# Shaping a nanobody against yeast profilin

The target is profilin, an actin-binding protein, from Saccharomycetales yeasts: MSWQAYTDNLIATGKIDRAALYSRAGDSQWAQSQNLVLGGGEIQELAQGYDNPSELQAKGLHVQGQKYFLIKADDRSIYGKHDAEGIIAVRTKQTILIGHYPAGVQAGEATTIVEKLADYLISVGY

The starting binder is a 125-residue nanobody: QVQLQESGGGLVQAGGSLRLSCAASGRTSRIGMTGWFRQAPGKEREFVATINLVLGPIYYTDSVKGRFTISRDNAKNTVYLQMNSLKPDDTAVYYCAAGDRLSTDYNDPSEYDYWGQGTQVTVSS

The two are predicted to dock like this:
């Protein structure tokens, strides 16, 4: 099993241009494709937002120094948007799966892709 | 835990068409990818096509691009291989294979955990 295969499969869709997989607590990056690497404060902000979204609601989500407006935050899914780009971050049993989509990709399409892979990870025990 | 059953093989004239089916049963929720391999007499098993059942991407070996189409019917847990413009060189036993993973090495047989018994395709000249 290679965690890298999961981030690479997101890239292979042609709709997600950067991807990462973190431990559920956000304390370790298990894989990334196309240089999606969150800073320590950025991943901590994200990881805490699933259980307590108040800071994300107030300040937005930050990825590699770029602020994304919070579109959705619940116990599983956090979506952020900046202009026509966006972040889809889905928490599974053991991971946070993150995809970035560029301008020109429909937000709903990107959302569906990342959520489907998250469902698959959950189904195989992650 | 997963059983795969191929069907649809047979004898066909060059230029003809066949549709192979691969029906999956058992613990099918864990299958991430399903593909087709073939083995001609005296040759190694070779990759034909695969579909990523989770995310959708489809891959083909070069010799079948434009002639073969892989597709799925989720309600029936079945993957199909439509084979058009068949050539004598397509003669082989075709095997369905499925993996409990997603892999970028989709053309490597070792990445697949379950295999069908195979169905013979014979293309006469």
């Amino acid at each position: 099993m290679s965690w890298q295969a999961y981030t690479d499969n997101l890239i292979a869709t042609g709709k997600i241009d950067r991807a990462a997989l973190y431990s559920r607590a956000g304390d370790s990056q298990w894989a990334q494709s196309q240089n999606l690497v969150l800073g320590g404060g950025e991943i901590q902000e994200l990881a805490q937002g699933y259980d307590n979204p108040s800071e994300l609601q107030a300040k937005g989500l930050h990825v590699q120094g770029q602020k994304y407006f919070l579109i959705k935050a619940d116990d599983r899914s956090i979506y952020g948007k900046h202009d026509a780009e966006g972040i889809i971050a889905v928490r599974t049993k053991q991971t946070i799966l993150i995809g970035h989509y560029p301008a020109g990709v429909q937000a709903g399409e990107a959302t569906t892709i990342v959520e489907k892979l998250a469902d698959y990870l959950i189904s195989v025990g992650y | 835990q997963v059983q795969l059953q191929e069907s649809g093989g047979g004898l066909v004239q060059a230029g003809g068409s066949l549709r192979l089916s691969c029906a999956a049963s058992g613990r099918t929720s864990r299958i991430g990818m399903t593909g087709w391999f073939r083995q001609a007499p005296g040759k190694e098993r070779e990759f034909v096509a695969t579909i990523n059942l989770v995310l959708g991407p489809i891959y083909y070996t070069d010799s079948v691009k434009g002639r073969f189409t892989i597709s799925r019917d989720n309600a029936k847990n079945t993957v199909y291989l439509q084979m058009n413009s068949l050539k004598p060189d397509d003669t082989a036993v075709y095997y369905c294979a499925a993996g409990d993973r997603l892999s970028t090495d989709y053309n490597d047989p070792s990445e697949y955990d379950y295999w069908g018994q195979g169905t013979q395709v014979t293309v006469s000249s």

Numbering runs sequentially along each chain, with no antibody scheme. All structures and outcomes here are computed, so predictions take the place of binding experiments.

The site is mostly helical and joins two stretches of profilin. Near its N-terminus, Asn9 hydrogen-bonds to the binder's Asn52, among Tyr6, Asp8, Leu10 and Thr13. Near its C-terminus, Leu117 and Val124 offer nonpolar surface, and Tyr120 hydrogen-bonds to the backbone of binder residues 30, 100 and 101.

Each step alters the incumbent, the best design so far. Changed residues always belong to the binder, and the residues they touch belong to profilin.

## The loops around Tyr120 and Asn9

Step 1 is Arg30→Ala + Leu102→Lys. Besides its backbone bond, Arg30 in CDR1 leans on Val124, while Leu102 in CDR3 rests against Tyr6 and Asn9. The variant is predicted to bind far more loosely than the incumbent, and no reliable pose emerges. Putting a charge in leucine's place may be costly, though the pair cannot separate the two effects.

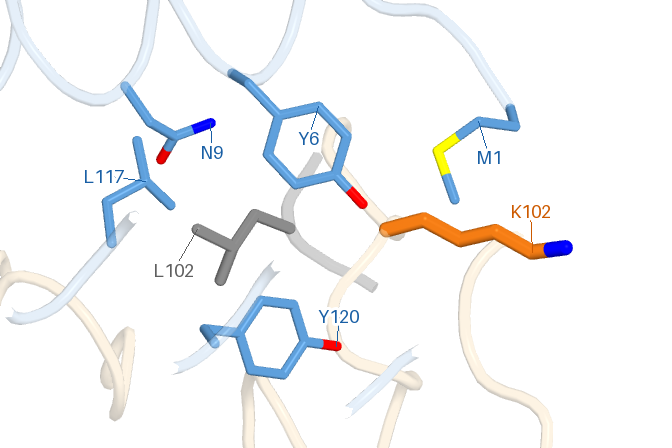
Leu102→Lys laid onto the earlier pose near profilin's Tyr6, Asn9 and Tyr120, with the old side chain gray, the new one orange and target residues blue. The close-ups each come from a single predicted structure, whose polar contacts are dashed; the description keeps to bonds found in a majority of the models.

Step 2 is Gly32→Ala + Asp105→Glu. Gly32 in CDR1 grazes Tyr120, and Asp105 in CDR3 has no lasting contact. Predicted affinity falls. Ala32 now presses on Tyr120, Glu105 finds no steady partner, and Arg101 loses its backbone bond to Tyr120. Even a methyl group may crowd this tyrosine.

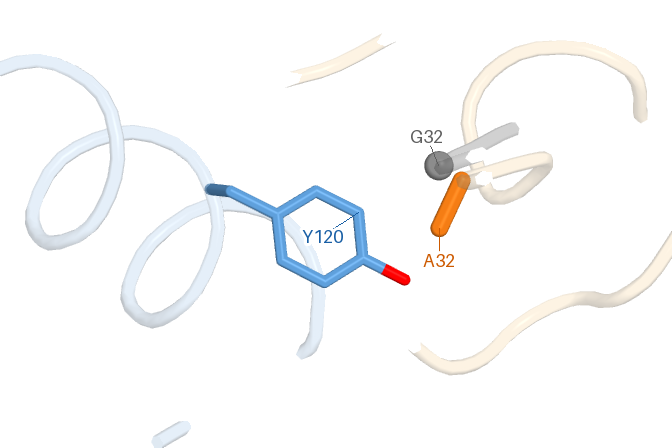
Gly32→Ala beside profilin's Tyr120.

Step 3 is Leu55→Ile + Thr104→Gln. Leu55 in CDR2 nestles among Asn9, Leu10, Thr13 and Leu117, and Thr104 in CDR3 touches Asp8. Carrying both changes, the binder is impaired in predicted binding. Ile55 keeps leucine's partners and adds Ile113, Gln104 moves to Gln4, and binder Pro57 settles on Ala12 and Thr13. The added contacts do not explain the loss.

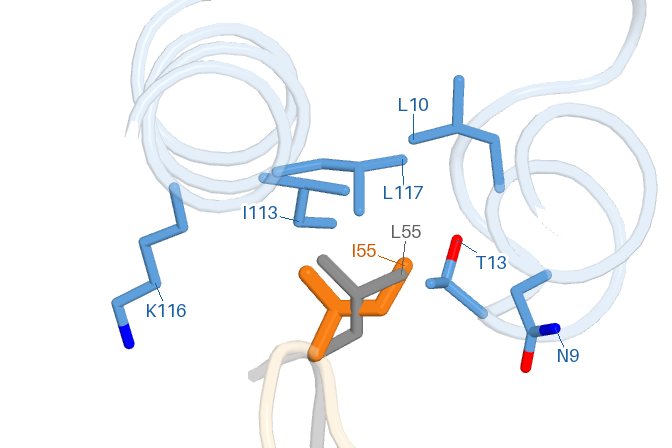
Leu55→Ile among profilin's Asn9, Leu10, Thr13, Ile113 and Leu117.

Step 4, Thr104→Gly, removes the side chain that meets Asp8. Benchmarked against the incumbent, the variant ranks about equally for predicted binding and is not kept. Gly104 only brushes Ala5, suggesting that the Asp8 contact contributes little.

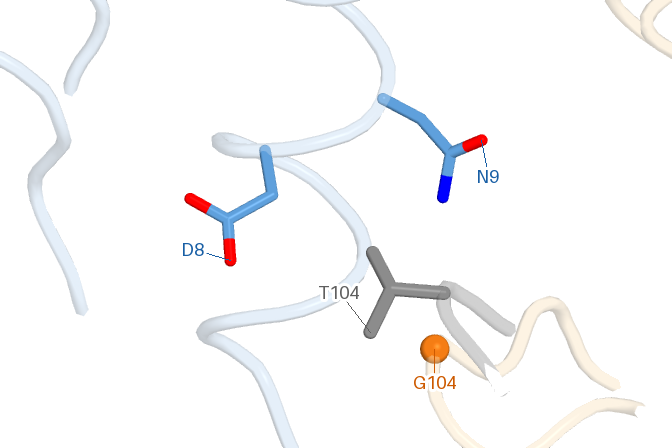
Thr104→Gly near profilin's Asp8 and Asn9.

## CDR2 and its neighbors

Step 5, Leu55→Asn, puts an amide of similar size where leucine meets Asn9, Leu10, Thr13 and Leu117. Predicted binding is severely impaired, and the complex cannot be placed with confidence. A buried amide gives up water and needs replacement hydrogen bonds, which this largely nonpolar patch probably cannot supply.

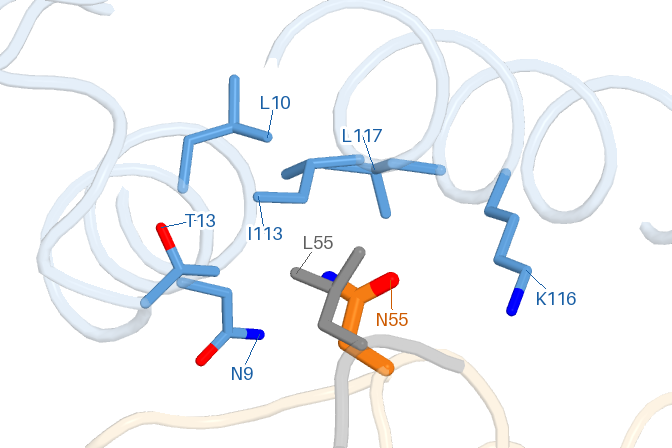
Leu55→Asn with profilin's Asn9, Leu10, Thr13 and Leu117.

Step 6 is Val54→Ile + Asp100→Arg. Val54 in CDR2 lies against Leu117 and Tyr120, and Asp100 in CDR3 bonds to Tyr120 through its backbone. In simulations, the variant binds far less favorably than the incumbent and has no dependable pose. Extra bulk at 54 or the charge reversal at 100 could each disturb the fit around Tyr120.

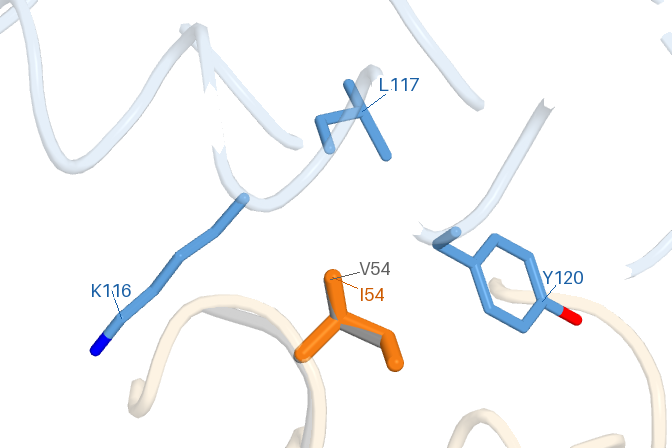
Val54→Ile beside profilin's Lys116, Leu117 and Tyr120.

Step 7 is Gly32→Trp + Tyr59→Ile. Gly32 skims Tyr120, and Tyr59 in CDR2 hardly reaches Ala12. The variant is predicted to be much looser than the incumbent, with its placement uncertain. An indole ring plausibly has no room at 32, although the loss of Tyr59 may also matter.

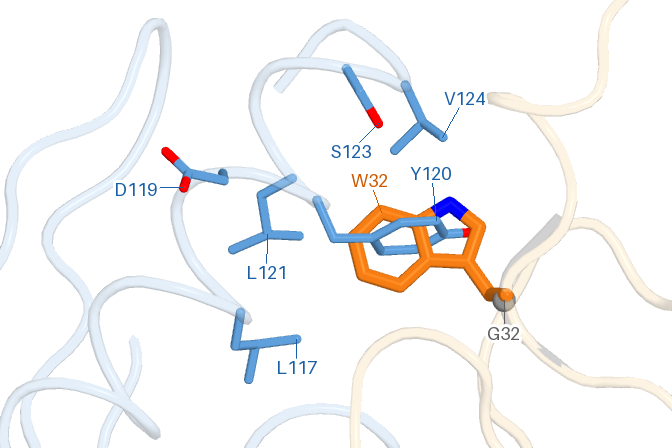
Gly32→Trp laid onto the earlier pose near profilin's Leu117, Tyr120 and Val124.

Step 8, Asn52→Asp, alters the CDR2 residue that hydrogen-bonds to Asn9. Predicted affinity stays about level, and the incumbent remains. Asp52 preserves the bond, the backbone of Gly32 gains one to Tyr120, and Thr104 meets Ala5. Asparagine and aspartate share a shape and can both accept a hydrogen bond, which may be all that Asn9 requires.

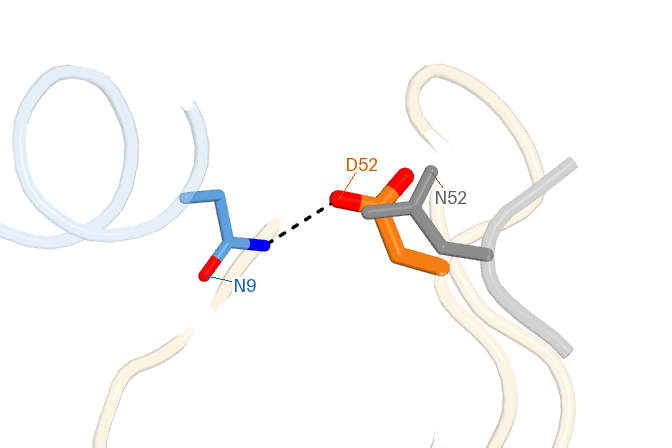
Asn52→Asp next to profilin's Asn9.

## The borders of the site

Step 9 is Arg30→Ala + Pro57→Leu. Arg30 contacts Tyr120 and Val124, while Pro57 in CDR2 only grazes Ala12. With these changes, predicted binding is greatly improved, and the variant becomes the incumbent.

Ala30 gives up Val124 but keeps the Tyr120 bond, which needs only backbone. Leu57 covers Ala12 and Thr13, Leu102 trades Asn9 for Tyr120, and Thr104 reaches Ala5. Leucine plausibly suits the methyl groups of Ala12 and Thr13, though neither change is tested alone. Since Ala30 is tolerated here, suspicion for step 1 shifts toward Lys102.

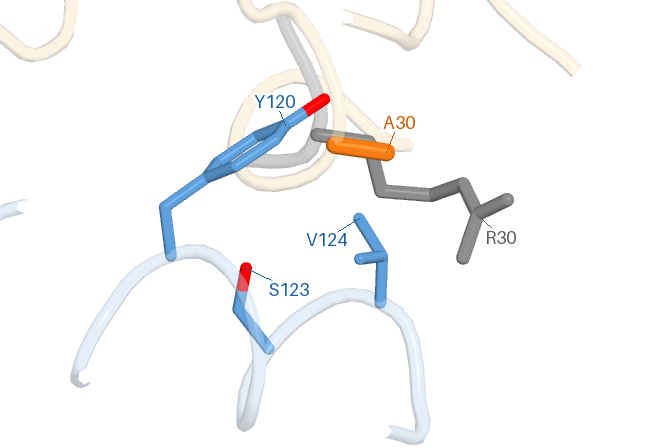
Arg30→Ala near profilin's Tyr120, Ser123 and Val124.

Step 10, Ser103→Ile, replaces a CDR3 serine that lightly touches Ala5 and Asn9. The variant ranks above the incumbent for predicted binding and takes its place. The backbone of Ile103 hydrogen-bonds to Asn9. Leu102 returns from Tyr120 to Asn9, and Thr104 leaves Ala5 to lie against Asp8 and bond with it. Because the new bond at 103 uses the main chain, the branched side chain may help by restricting the loop's shape.

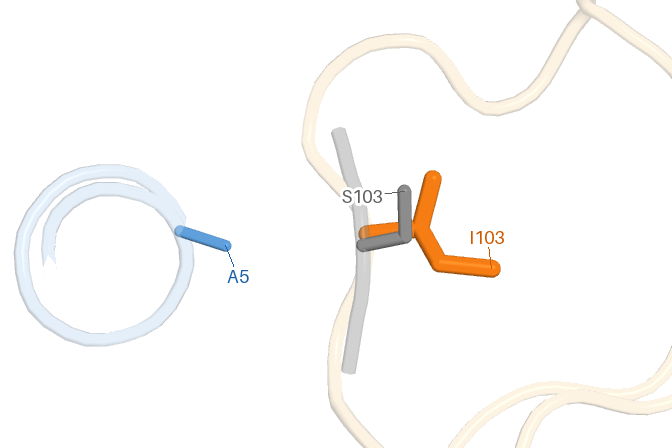
Ser103→Ile beside profilin's Ala5.

Step 11 is Leu57→Met + Leu102→Gly. Leu57 covers Ala12 and Thr13, and Leu102 sits against Tyr6 and Asn9. Computed binding is badly impaired, and no convincing pose remains. Glycine removes nonpolar surface and loosens the loop. Together with step 1, this suggests that Leu102 matters, but Met57 could share the cost.

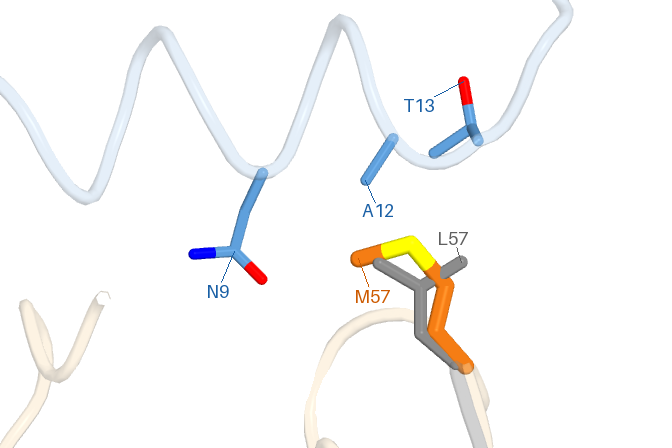
Leu57→Met laid onto the earlier pose near profilin's Asn9, Ala12 and Thr13.

## The surface around Leu117 and Tyr120

Step 12 is Gly32→Ser + Val54→Ala. Gly32 just reaches Tyr120, and Val54 contacts both Leu117 and Tyr120. The modelled variant binds far less favorably than the incumbent, without a trustworthy pose. Alanine may leave a gap, serine may crowd the tyrosine, or both.

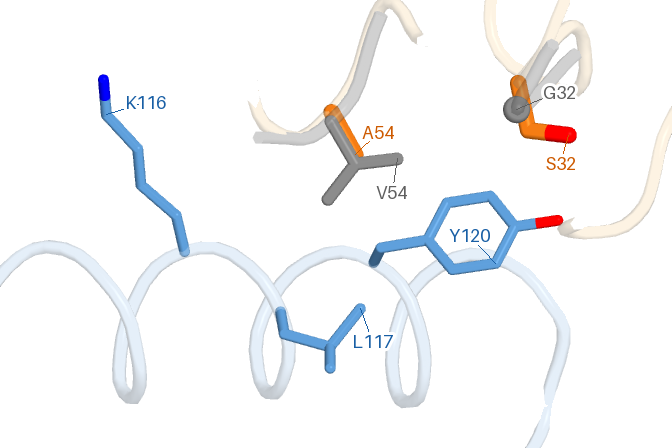
Val54→Ala + Gly32→Ser around profilin's Lys116, Leu117 and Tyr120.

Step 13 is Leu55→Tyr, at a leucine whose steady partner in this incumbent is Asn9. The variant is predicted to be far looser. Tyr55 touches Asn9, Thr13 and Ile113 and bonds to the Ile113 backbone. Binder Arg27 bonds to the Ser123 backbone, and Val54 meets Lys116. However, Leu57 loses Thr13, and the bonds from Ile103 to Asn9 and Thr104 to Asp8 disappear. The large ring seems to push the binder out of its earlier seating.

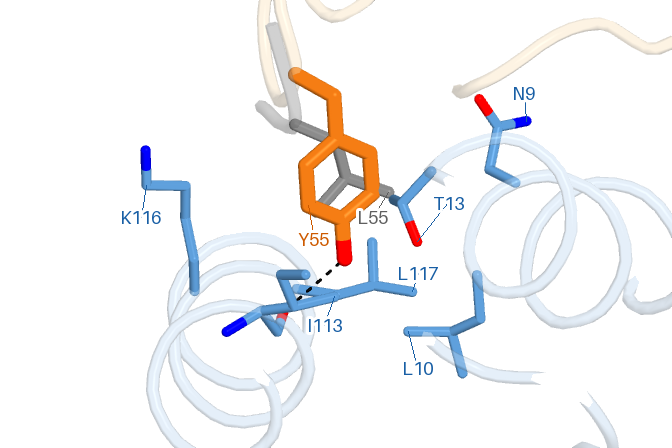
Leu55→Tyr among profilin's Asn9, Thr13, Ile113 and Leu117.

Step 14 is Arg27→Ser + Leu55→Ile. Arg27 in CDR1 brushes Val124, and Leu55 rests on Asn9. Predicted affinity drops sharply. Ser27 has no stable contact, Ile55 meets Asn9 and Thr13, and Leu102 gains Leu117. These contacts leave the drop unexplained. Both variants with Ile55 fare worse, hinting that branching near the backbone fits poorly, but each carries a second change.

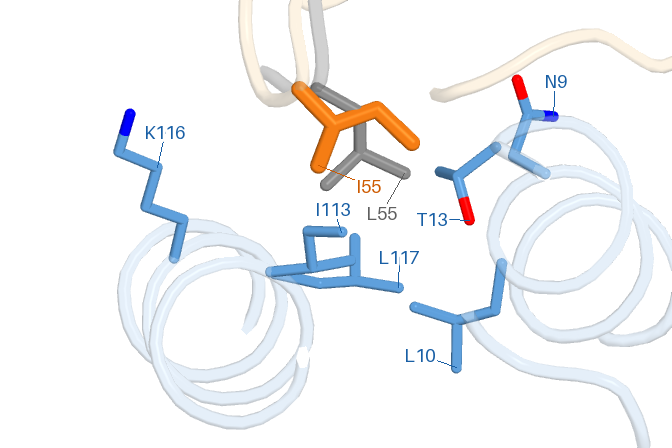
Leu55→Ile with profilin's Asn9, Leu10, Thr13 and Leu117.

Step 15 is Gly32→Leu + Asn52→Ile, changing the glycine beside Tyr120 and the asparagine bonded to Asn9. Carrying this pair, the binder is strongly impaired in predicted binding, and its pose is unresolved. Unlike aspartate, isoleucine cannot form the side-chain bond to Asn9, and Leu32 adds bulk where space appears scarce.

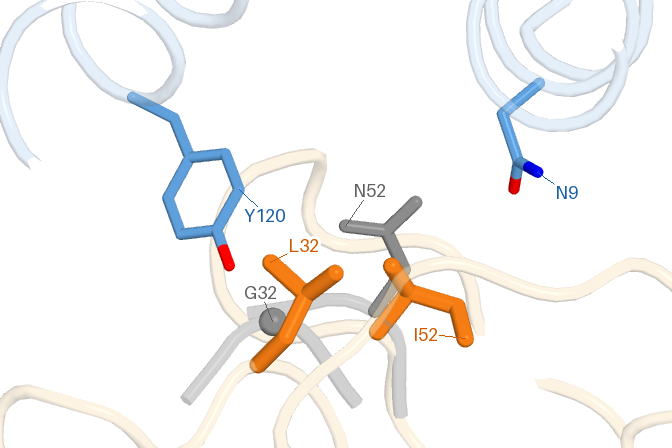
Gly32→Leu + Asn52→Ile near profilin's Tyr120 and Asn9.

Step 16 is Ser29→His + Gly99→Val. Ser29 in CDR1 skims Tyr120 and Ser123, while Gly99 in CDR3 makes no steady contact. The variant ranks higher for predicted binding and becomes the incumbent. His29 lies against Ser123, and Val99 still has no lasting partner. The Leu102 backbone gains a bond to Tyr6, while Thr104 lets go of Asp8. Histidine may extend the interface, or valine may stiffen CDR3; the credit cannot be divided.

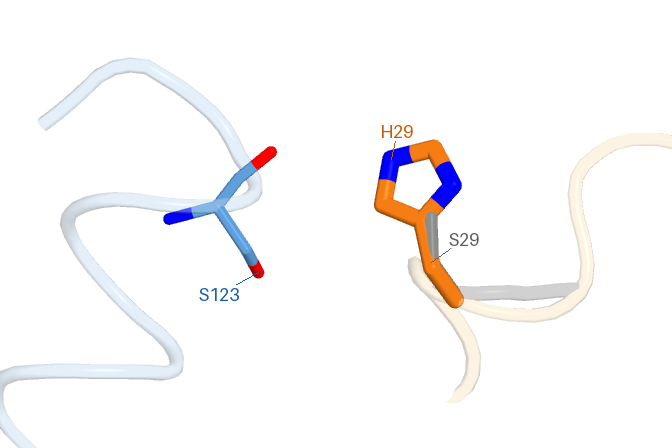
Ser29→His beside profilin's Ser123.

Step 17, Val54→Tyr, enlarges the residue lying against Leu117 and Tyr120. Predicted binding is heavily impaired. Tyr54 keeps Tyr120 but loses Leu117, and although Leu102 gains Tyr120, Leu55 slips off Leu10 and Thr13. The ring probably displaces the tip of CDR2. With the Ile54 and Ala54 variants also faring poorly, this spot seems closely matched to valine.

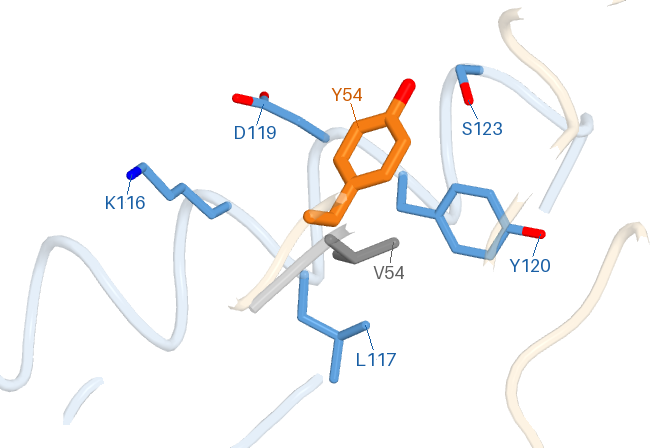
Val54→Tyr near profilin's Lys116, Leu117 and Tyr120.

## The assembled interface

The best design comes from step 16 and carries Ser29→His + Arg30→Ala + Pro57→Leu + Gly99→Val + Ser103→Ile. It is predicted to bind far better than the start, with a confidently modelled interface.

Its sequence is: QVQLQESGGGLVQAGGSLRLSCAASGRTHAIGMTGWFRQAPGKEREFVATINLVLGLIYYTDSVKGRFTISRDNAKNTVYLQMNSLKPDDTAVYYCAAVDRLITDYNDPSEYDYWGQGTQVTVSS

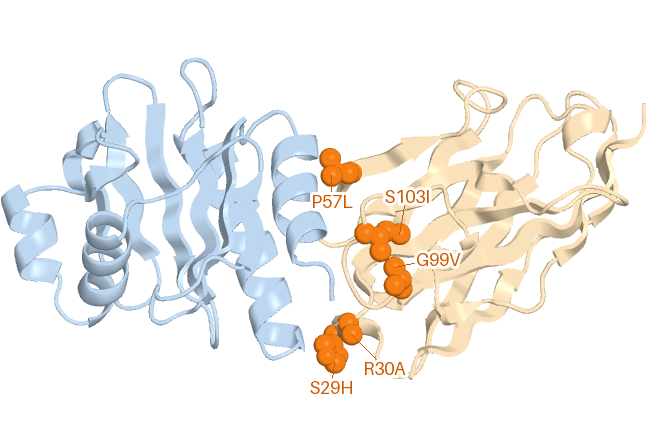
The whole final complex, with profilin pale blue, the binder pale orange and side chains that differ from the start as orange spheres.

## What profilin asks of a binder

The predictions favor a binder whose backbone hydrogen-bonds to profilin: from positions 30, 100 and 101 to Tyr120, from 102 to Tyr6, and from 103 to Asn9. Position 52 adds a side-chain bond to Asn9, for which asparagine and aspartate serve about equally.

Around these bonds, they favor aliphatic side chains of well-matched size. Val54 covers Leu117 and Tyr120, Leu55 fits among Asn9, Leu10, Thr13 and Ile113, and Leu102 meets Tyr6 and Asn9. Isoleucine at 103 helps on its own. Leu57 over Ala12 and Thr13 is favored together with Ala30, as is His29 against Ser123 together with Val99. The side chain at 104 appears dispensable.

The clearest things to avoid are tyrosine at 54 or 55 and a polar amide at 55. Paired changes also argue, less directly, against any side chain at 32, lysine or glycine at 102, and a nonpolar residue at 52. Added contacts alone do not secure better predicted binding, so check each change for what it displaces around Asn9 and Tyr120.